Target, a helix-turn-helix domain-containing protein from Hymenobacter: MPEIASEISKQRLRLGLTQQETADLSNVSVRLLRELEAGRANPGLRQLKKIADTLNLTLLLVPKTDEATGS

Starting nanobody, numbered sequentially along the chain: QVQLVESGGGLVQAGGSLRLSCAASGFIDNILLMRWYRQAPGKEREWVAAISLIRGSTYYADSVKGRFTISRDNAKNTVYLQMNSLKPEDTAVYYCNVLYRRRSGSYASYWGQGTQVTVSA

Backbone model:
Amino acid sequence: MPEIASEISKQRLRLGLTQQETADLSNVSVRLLRELEAGRANPGLRQLKKIADTLNLTLLLVPKTDEATGS
Amino acid sequence: QVQLVESGGGLVQAGGSLRLSCAASGFIDNILLMRWYRQAPGKEREWVAAISLIRGSTYYADSVKGRFTISRDNAKNTVYLQMNSLKPEDTAVYYCNVLYRRRSGSYASYWGQGTQVTVSA
């Protein structure tokens, strides 16, 4: 998921955290975090949520918007 | 309010050792990490080492691995940086940093005033 990997990397850098620190705070391996940010990992939802919580990100499912033709 | 006081800096010859201390005082609830940074003249401040107060794990920049050791004295709210095999490129002002998380979920940190380390050839 390139979009998720990019958002995680951007937020981590904004917060001034290393990958090692982020992995520690999230209770995940630093290898998982490195692979996730590189776009090579497909973590389970629980692991992704732990990383998101550390980075003060919310995971949401948002319905696609239906736009009425001719409004 | 957390206050951080670094000490232990000085002048040392290449190959020598120094031990830096960072004493934390004041209200220190919710501290997550204690860290060392350094800034050489004309360079940006760089991360050197961290110790997790949650898990006790230690982390190092590649440039100092095997030479520097971060540790904590739980009884004294003090963090140490043992610097061995010092090189002239280790010359910098060394800063202690404490990272904590506010109830909002945002992060904040406190910085010490810095202590000068000078390594002569």
């Amino acid at each position: 998921m390139p979009e998720i990997a990019s958002e995680i990397s951007k937020q981590r850098l904004r917060l001034g955290l290393t990958q090692q620190e982020t992995a520690d705070l999230s209770n995940v391996s630093v290898r998982l975090l490195r692979e996730l940010e590189a776009g090579r990992a497909n973590p389970g939802l629980r692991q992704l949520k732990k990383i998101a919580d550390t980075l003060n990100l919310t995971l949401l499912l948002v319905p696609k918007t239906d736009e009425a033709t001719g409004s | 309010q957390v206050q951080l006081v670094e000490s232990g800096g000085g002048l040392v010859q290449a190959g020598g050792s120094l031990r830096l201390s960072c004493a934390a005082s004041g209200f220190i609830d919710n501290i997550l990490l204690m860290r060392w940074y350094r800034q050489a003249p004309g360079k940006e401040r760089e991360w050197v080492a961290a110790i997790s107060l949650i898990r006790g794990s230690t982390y190092y920049a590649d440039s100092v691995k095997g030479r520097f050791t971060i540790s904590r004295d739980n009884a004294k709210n003090t963090v140490y940086l043992q610097m061995n095999s010092l090189k002239p490129e280790d010359t910098a002002v060394y800063y202690c940093n404490v990272l904590y998380r506010r109830r909002s979920g945002s992060y904040a940190s406190y910085w010490g005033q810095g202590t000068q380390v000078t390594v002569s050839a």

All structures and binding outcomes here are computed predictions, and none comes from an assay.

## Y59V+G105Y

The binder's Y59, in CDR2, lies against target Q20 and D24 and hydrogen-bonds to D24, while G105, in CDR3, grazes target N56. What does Y59V+G105Y do?

Prediction: The modelled interface deteriorates sharply, leaving no reliable pose. Valine cannot supply the hydrogen bond, and tyrosine may crowd position 105.

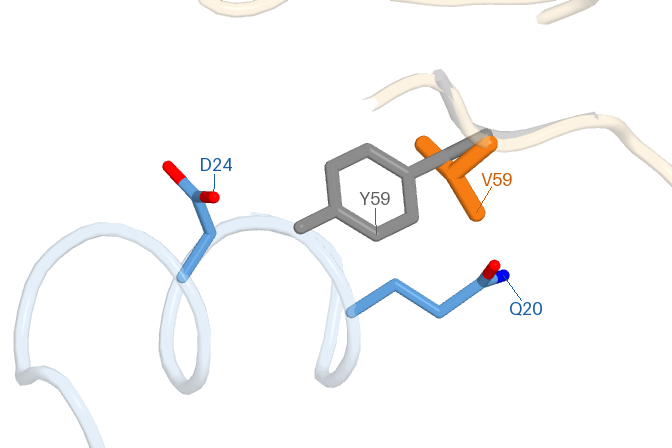
Y59V is overlaid on the incumbent's pose, with the old side chain gray, the new one orange, and target Q20 and D24 blue. The close-ups each come from a single predicted structure, whose polar contacts are dashed; some don't hold up in repeat predictions, and the text doesn't count them.

## L33K+S106D

In CDR1, L33 rests on target E21, and in CDR3, S106 brushes target N56. How does L33K+S106D fare?

Prediction: The mutant is far inferior by the score and cannot be placed with confidence. Although lysine could pair with E21, burying either new charge may be costly.

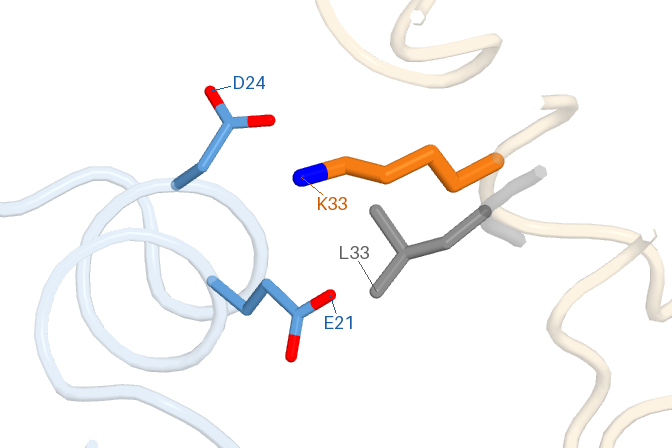
L33K is shown with target E21 and D24.

## R35A+R101Y

Binder R35 forms a salt bridge with target E21 and a hydrogen bond to the G16 backbone. Binder R101 bonds to the target's D53 backbone and touches T54. What follows from R35A+R101Y?

Prediction: The pair is predicted to diminish binding greatly, and no dependable pose emerges. Losing the arginines' polar contacts is a likely cause, though their shares cannot be separated.

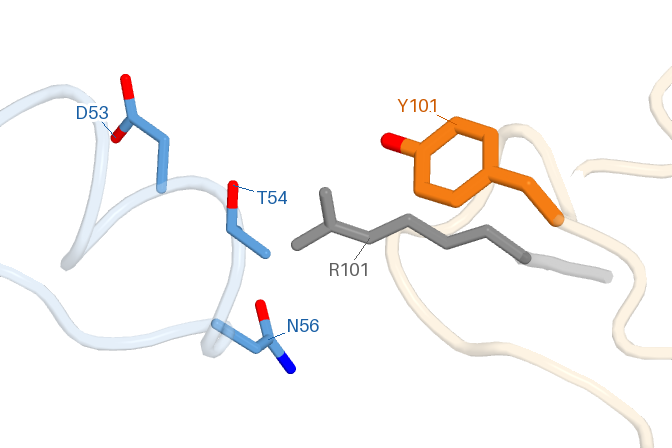
R101Y is superimposed on the incumbent's pose near target D53, T54 and N56.

## Y59R+G105H

What if Y59R+G105H replaces the ring lying on target Q20 and D24 and the glycine beside target N56?

Prediction: The modelled interface deteriorates severely, and its geometry becomes uncertain. Arginine's attraction to D24 may not make up for the ring, or histidine may not fit at 105.

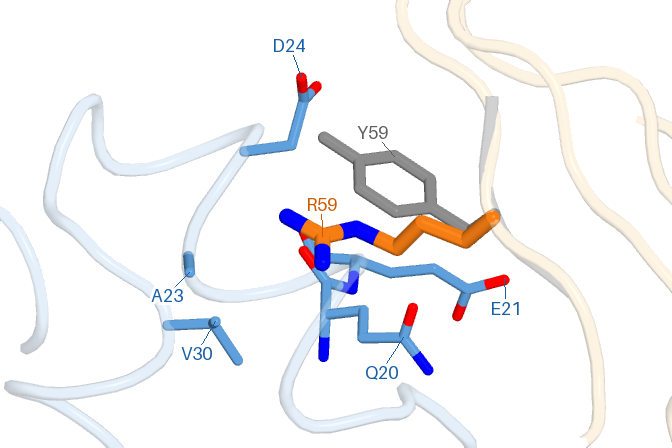
Y59R is overlaid on the incumbent's pose with target Q20, E21, A23, D24 and V30.

## Y59H+L99F

Binder Y59 contacts target Q20 and D24, while L99, in CDR3, only just reaches target L17. What comes of Y59H+L99F?

Prediction: The modelled interface improves greatly, and this mutant becomes the incumbent. H59 keeps the tyrosine's packing and its hydrogen bond to D24, while F99 settles against L17. Binder L33 gains contact with target L25, and framework W47 gains packing against target Q20 and E21. Binder L32 loses its packing on L25, and R101 its bond to target D53. Fuller hydrophobic contact and a smaller polar ring may both help.

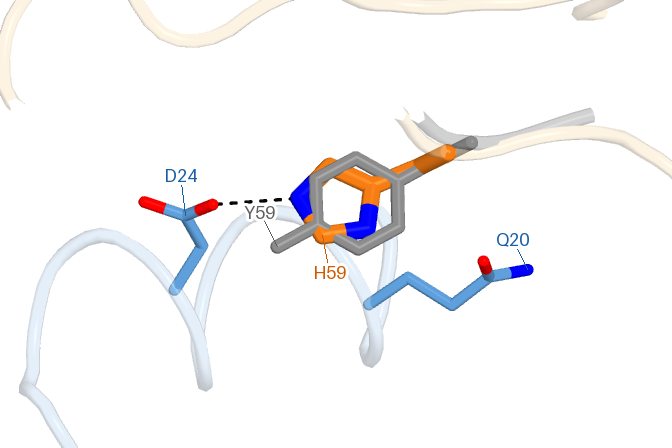
Y59H appears beside target Q20 and D24.

## R102E+R103S+S106L

In CDR3, R102 and R103 make no lasting target contact, and S106 skims target N56. How does R102E+R103S+S106L compare?

Prediction: By the score, it is far inferior to the incumbent. L106 packs against N56, binder L32 and F99 reach target L25, and binder Y37 bonds to the target's G16 backbone. However, binder W47 and Y60 lose contacts with target Q20, and R101 loses a hydrogen bond to N56. These losses may outweigh the gains.

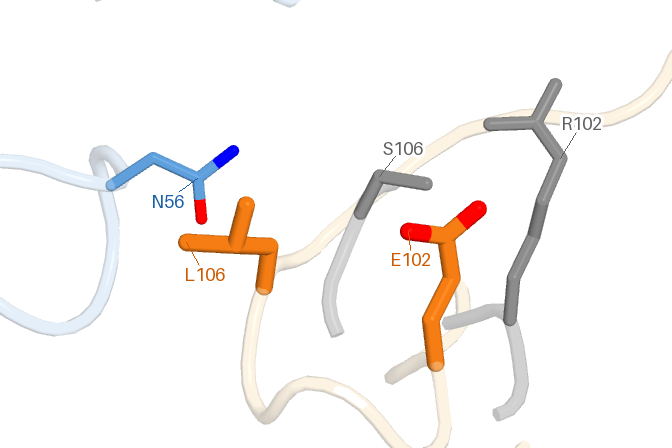
S106L and R102E are drawn with target N56.

## S52Y+G105A

The incumbent's S52, in CDR2, hydrogen-bonds to target D24, and its G105 backbone bonds to target N56. What is the effect of S52Y+G105A?

Prediction: The substitutions are expected to diminish binding steeply, with no trustworthy pose. Tyrosine may be too large for the serine's place, and alanine may restrict the loop's backbone.

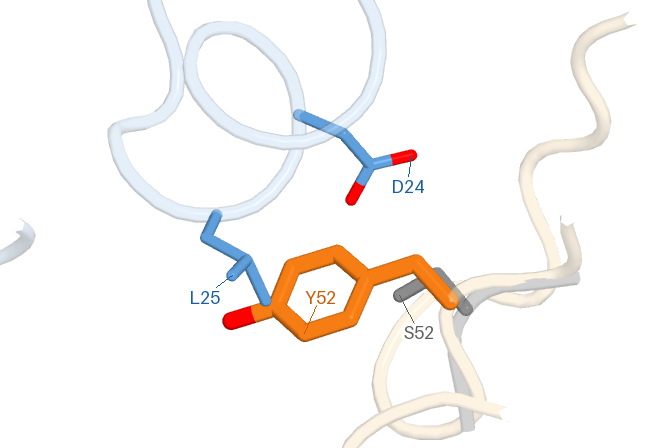
S52Y is laid over the incumbent's pose beside target D24 and L25.

## S57E+F99Y

Binder S57, in CDR2, hydrogen-bonds to target D24, and F99 leans on target L17. Where does S57E+F99Y lead?

Prediction: The modelled interface deteriorates markedly. Y99 touches target L17 and L25, but E57 puts a negative charge near D24. Binder S52 loses its bond to D24, and W47 its contact with target Q20. Charge repulsion is a plausible cause, though a hydroxyl among leucines may also cost something.

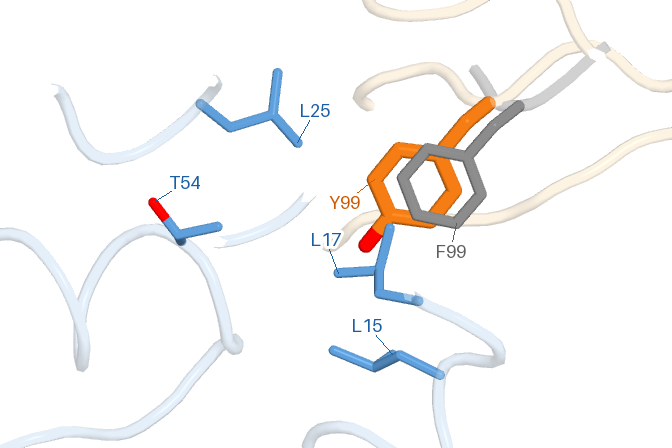
F99Y is shown among target L15, L17, L25 and T54.

## A50R+H59K

In CDR2, A50 sits against target E21, and H59 against target Q20 and D24. What happens with A50R+H59K?

Prediction: The score marks it as far inferior, and its placement is unresolved. The charges complement this acidic patch, but arginine probably lacks room, and lysine gives up the ring.

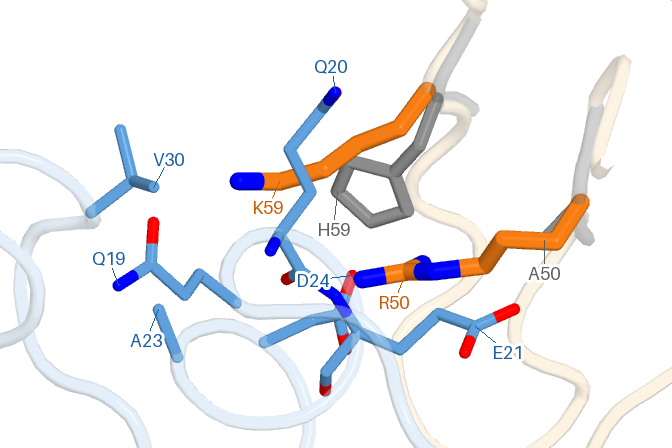
H59K and A50R are overlaid on the incumbent's pose with target Q19, Q20, E21, A23, D24 and V30.

## I54G+R102E

Binder I54, in CDR2, grazes target L25, while R102 has no stable partner on the target. What does I54G+R102E bring?

Prediction: It is predicted to boost binding and becomes the incumbent. Neither new residue holds a target contact, and binder S57 loses its bond to target D24, so the contacts do not explain the gain.

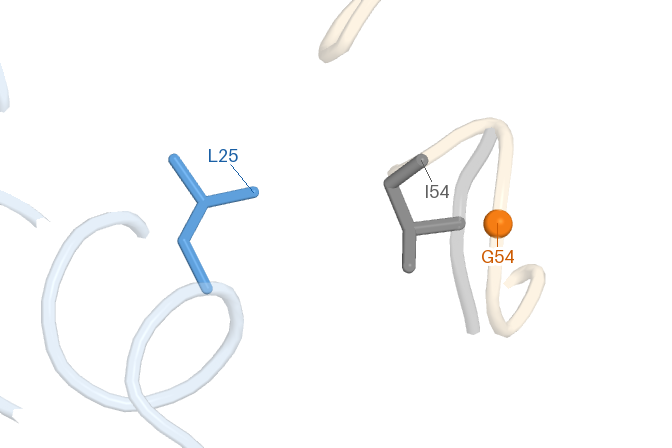
I54G appears with target L25.

## H59Y+Y107F

Binder H59 contacts target Q20 and D24. In CDR3, Y107 rests on target L15 and hydrogen-bonds to the T54 backbone. How does H59Y+Y107F fare?

Prediction: The modelled interface deteriorates drastically, with no convincing pose. Phenylalanine lacks the hydroxyl for the T54 bond, a likely factor since the starting design accommodates Y59, although neither substitution is tested alone.

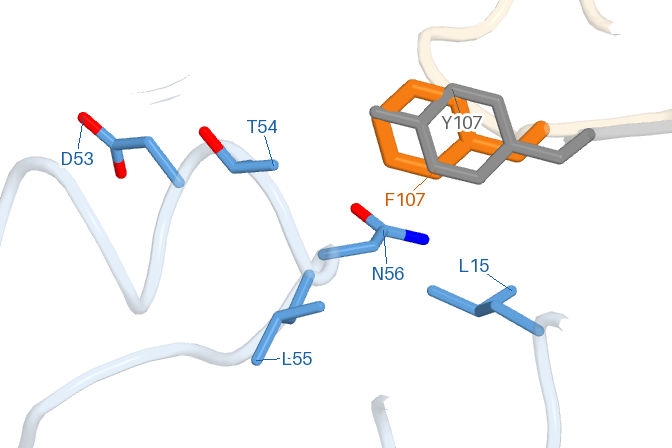
Y107F is drawn with target L15, D53, T54, L55 and N56.

## I28T+L53V+Y100L

I28 in CDR1, L53 in CDR2 and Y100 in CDR3 all lack persistent target contacts. What does I28T+L53V+Y100L do?

Prediction: Superior by the score, this mutant takes over as the incumbent. The new residues also stay clear of the target, and the unchanged contacts offer no explanation.

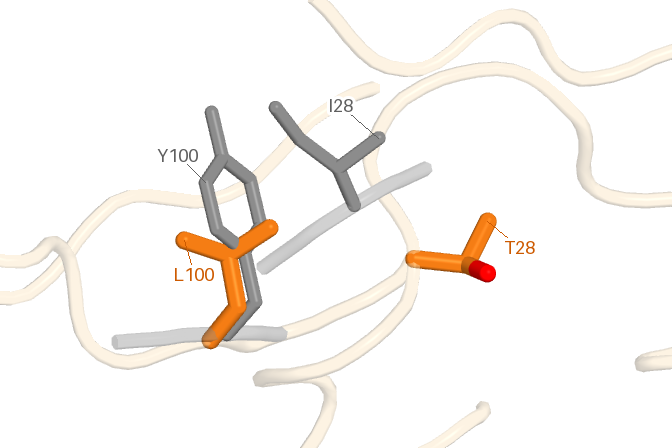
I28T and Y100L are shown, with no target residue near enough to draw.

## R55A+S57Y

In CDR2, R55 forms a salt bridge with target D24, bonds to its backbone and touches target N27, while S57 now only brushes D24. What results from R55A+S57Y?

Prediction: The pair is predicted to diminish binding heavily, and no pose is reliable. Alanine cannot reproduce the arginine's polar contacts, and tyrosine may crowd D24.

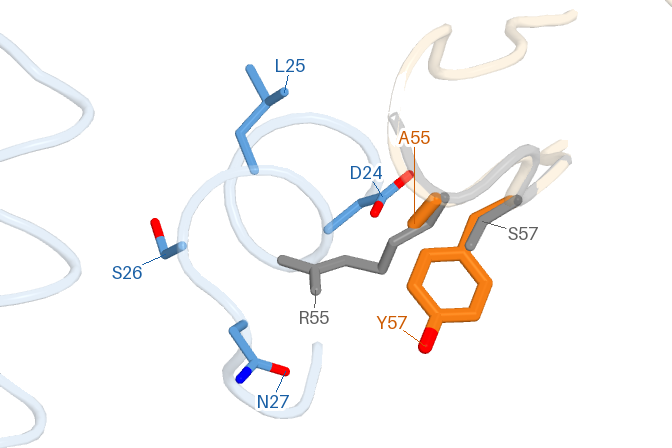
R55A and S57Y are superimposed on the incumbent's pose by target D24, L25, S26 and N27.

## L32G+S52H+R55S

Binder L32, in CDR1, skims target L25, while S52 and R55 both bond to target D24. How does L32G+S52H+R55S compare?

Prediction: It is far inferior by the score, with an uncertain binding position. Disrupted bonding around D24 is a likely reason, and glycine may also loosen CDR1.

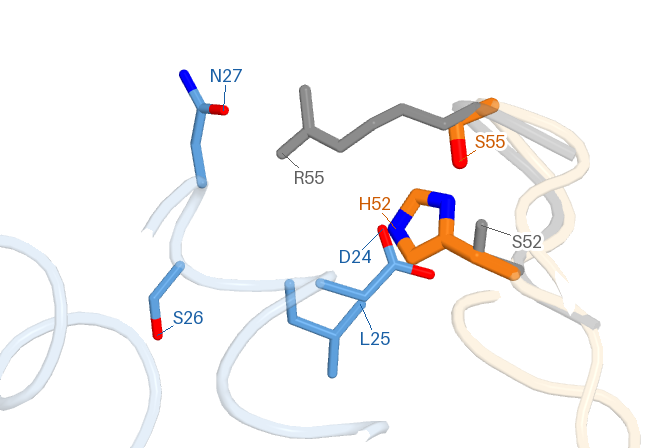
R55S and S52H are laid over the incumbent's pose with target D24, L25, S26 and N27.

## L33K+F99Y

Binder L33 now lies against target E21 and L25, and F99 against target L17. What about L33K+F99Y?

Prediction: The modelled interface deteriorates greatly, and no clear pose remains. Both substitutions bring polar groups toward target leucines, which may also explain the earlier losses involving each.

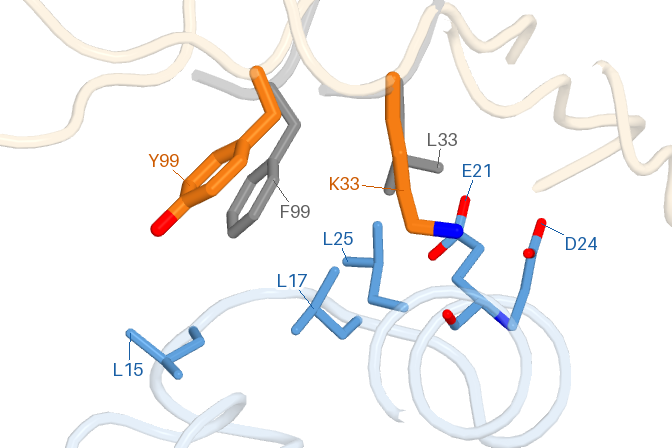
L33K and F99Y are overlaid on the incumbent's pose near target L15, L17, E21, D24 and L25.

## R35W+R55L+S57N

Binder R35 bonds to target G16 and E21, R55 engages target D24 and N27, and S57 grazes D24. What follows from R35W+R55L+S57N?

Prediction: The trio is expected to diminish binding severely and yields no credible pose. Removing both salt bridges probably contributes, as may tryptophan's bulk.

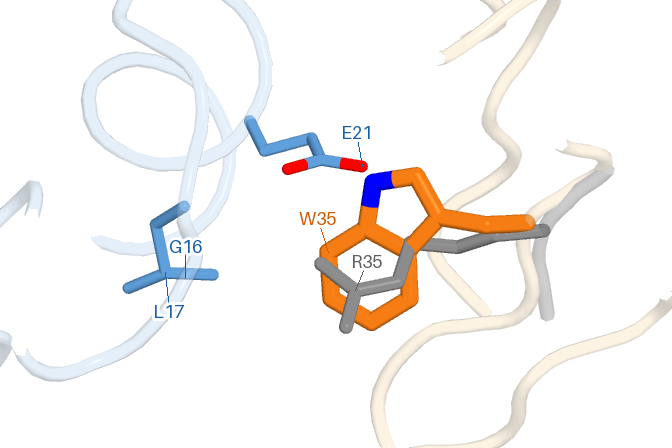
R35W is superimposed on the incumbent's pose beside target G16, L17 and E21.

## What the target wants

The best design carries I28T+L53V+I54G+Y59H+L99F+Y100L+R102E. It is far superior to the start by the score, and its interface is modelled with confidence.

Final sequence: QVQLVESGGGLVQAGGSLRLSCAASGFTDNILLMRWYRQAPGKEREWVAAISVGRGSTHYADSVKGRFTISRDNAKNTVYLQMNSLKPEDTAVYYCNVFLRERSGSYASYWGQGTQVTVSA

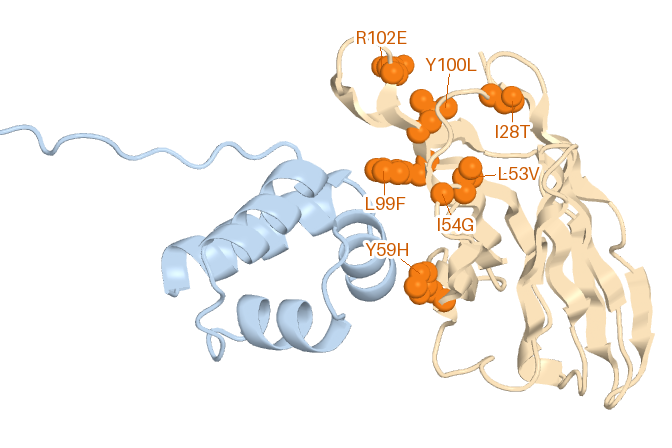
The final complex shows the target in pale blue, the binder in pale orange, and side chains that differ from the start as orange spheres.

The predictions favor binder arginines at 35 and 55, paired with target E21 and D24. Around these acids they favor small residues at binder positions 50 and 52, with serine bonding to D24, and a hydrogen-bonding ring at 59, histidine in the best design. Framework W47 and the Y60 backbone add contacts around target Q20, though neither position is varied.

For the target's L25, L17 and L15, the predictions favor binder L33, F99 and Y107 respectively, with the tyrosine also bonding to the target's T54 backbone. Binder R101 and the G105 backbone hold target N56.

They disfavor removing the salt bridges, adding bulk at 50, 52 or 105, placing an acid beside target D24, and making 33 or 99 more polar. Because every mutant combines substitutions, these preferences for single positions remain inferences.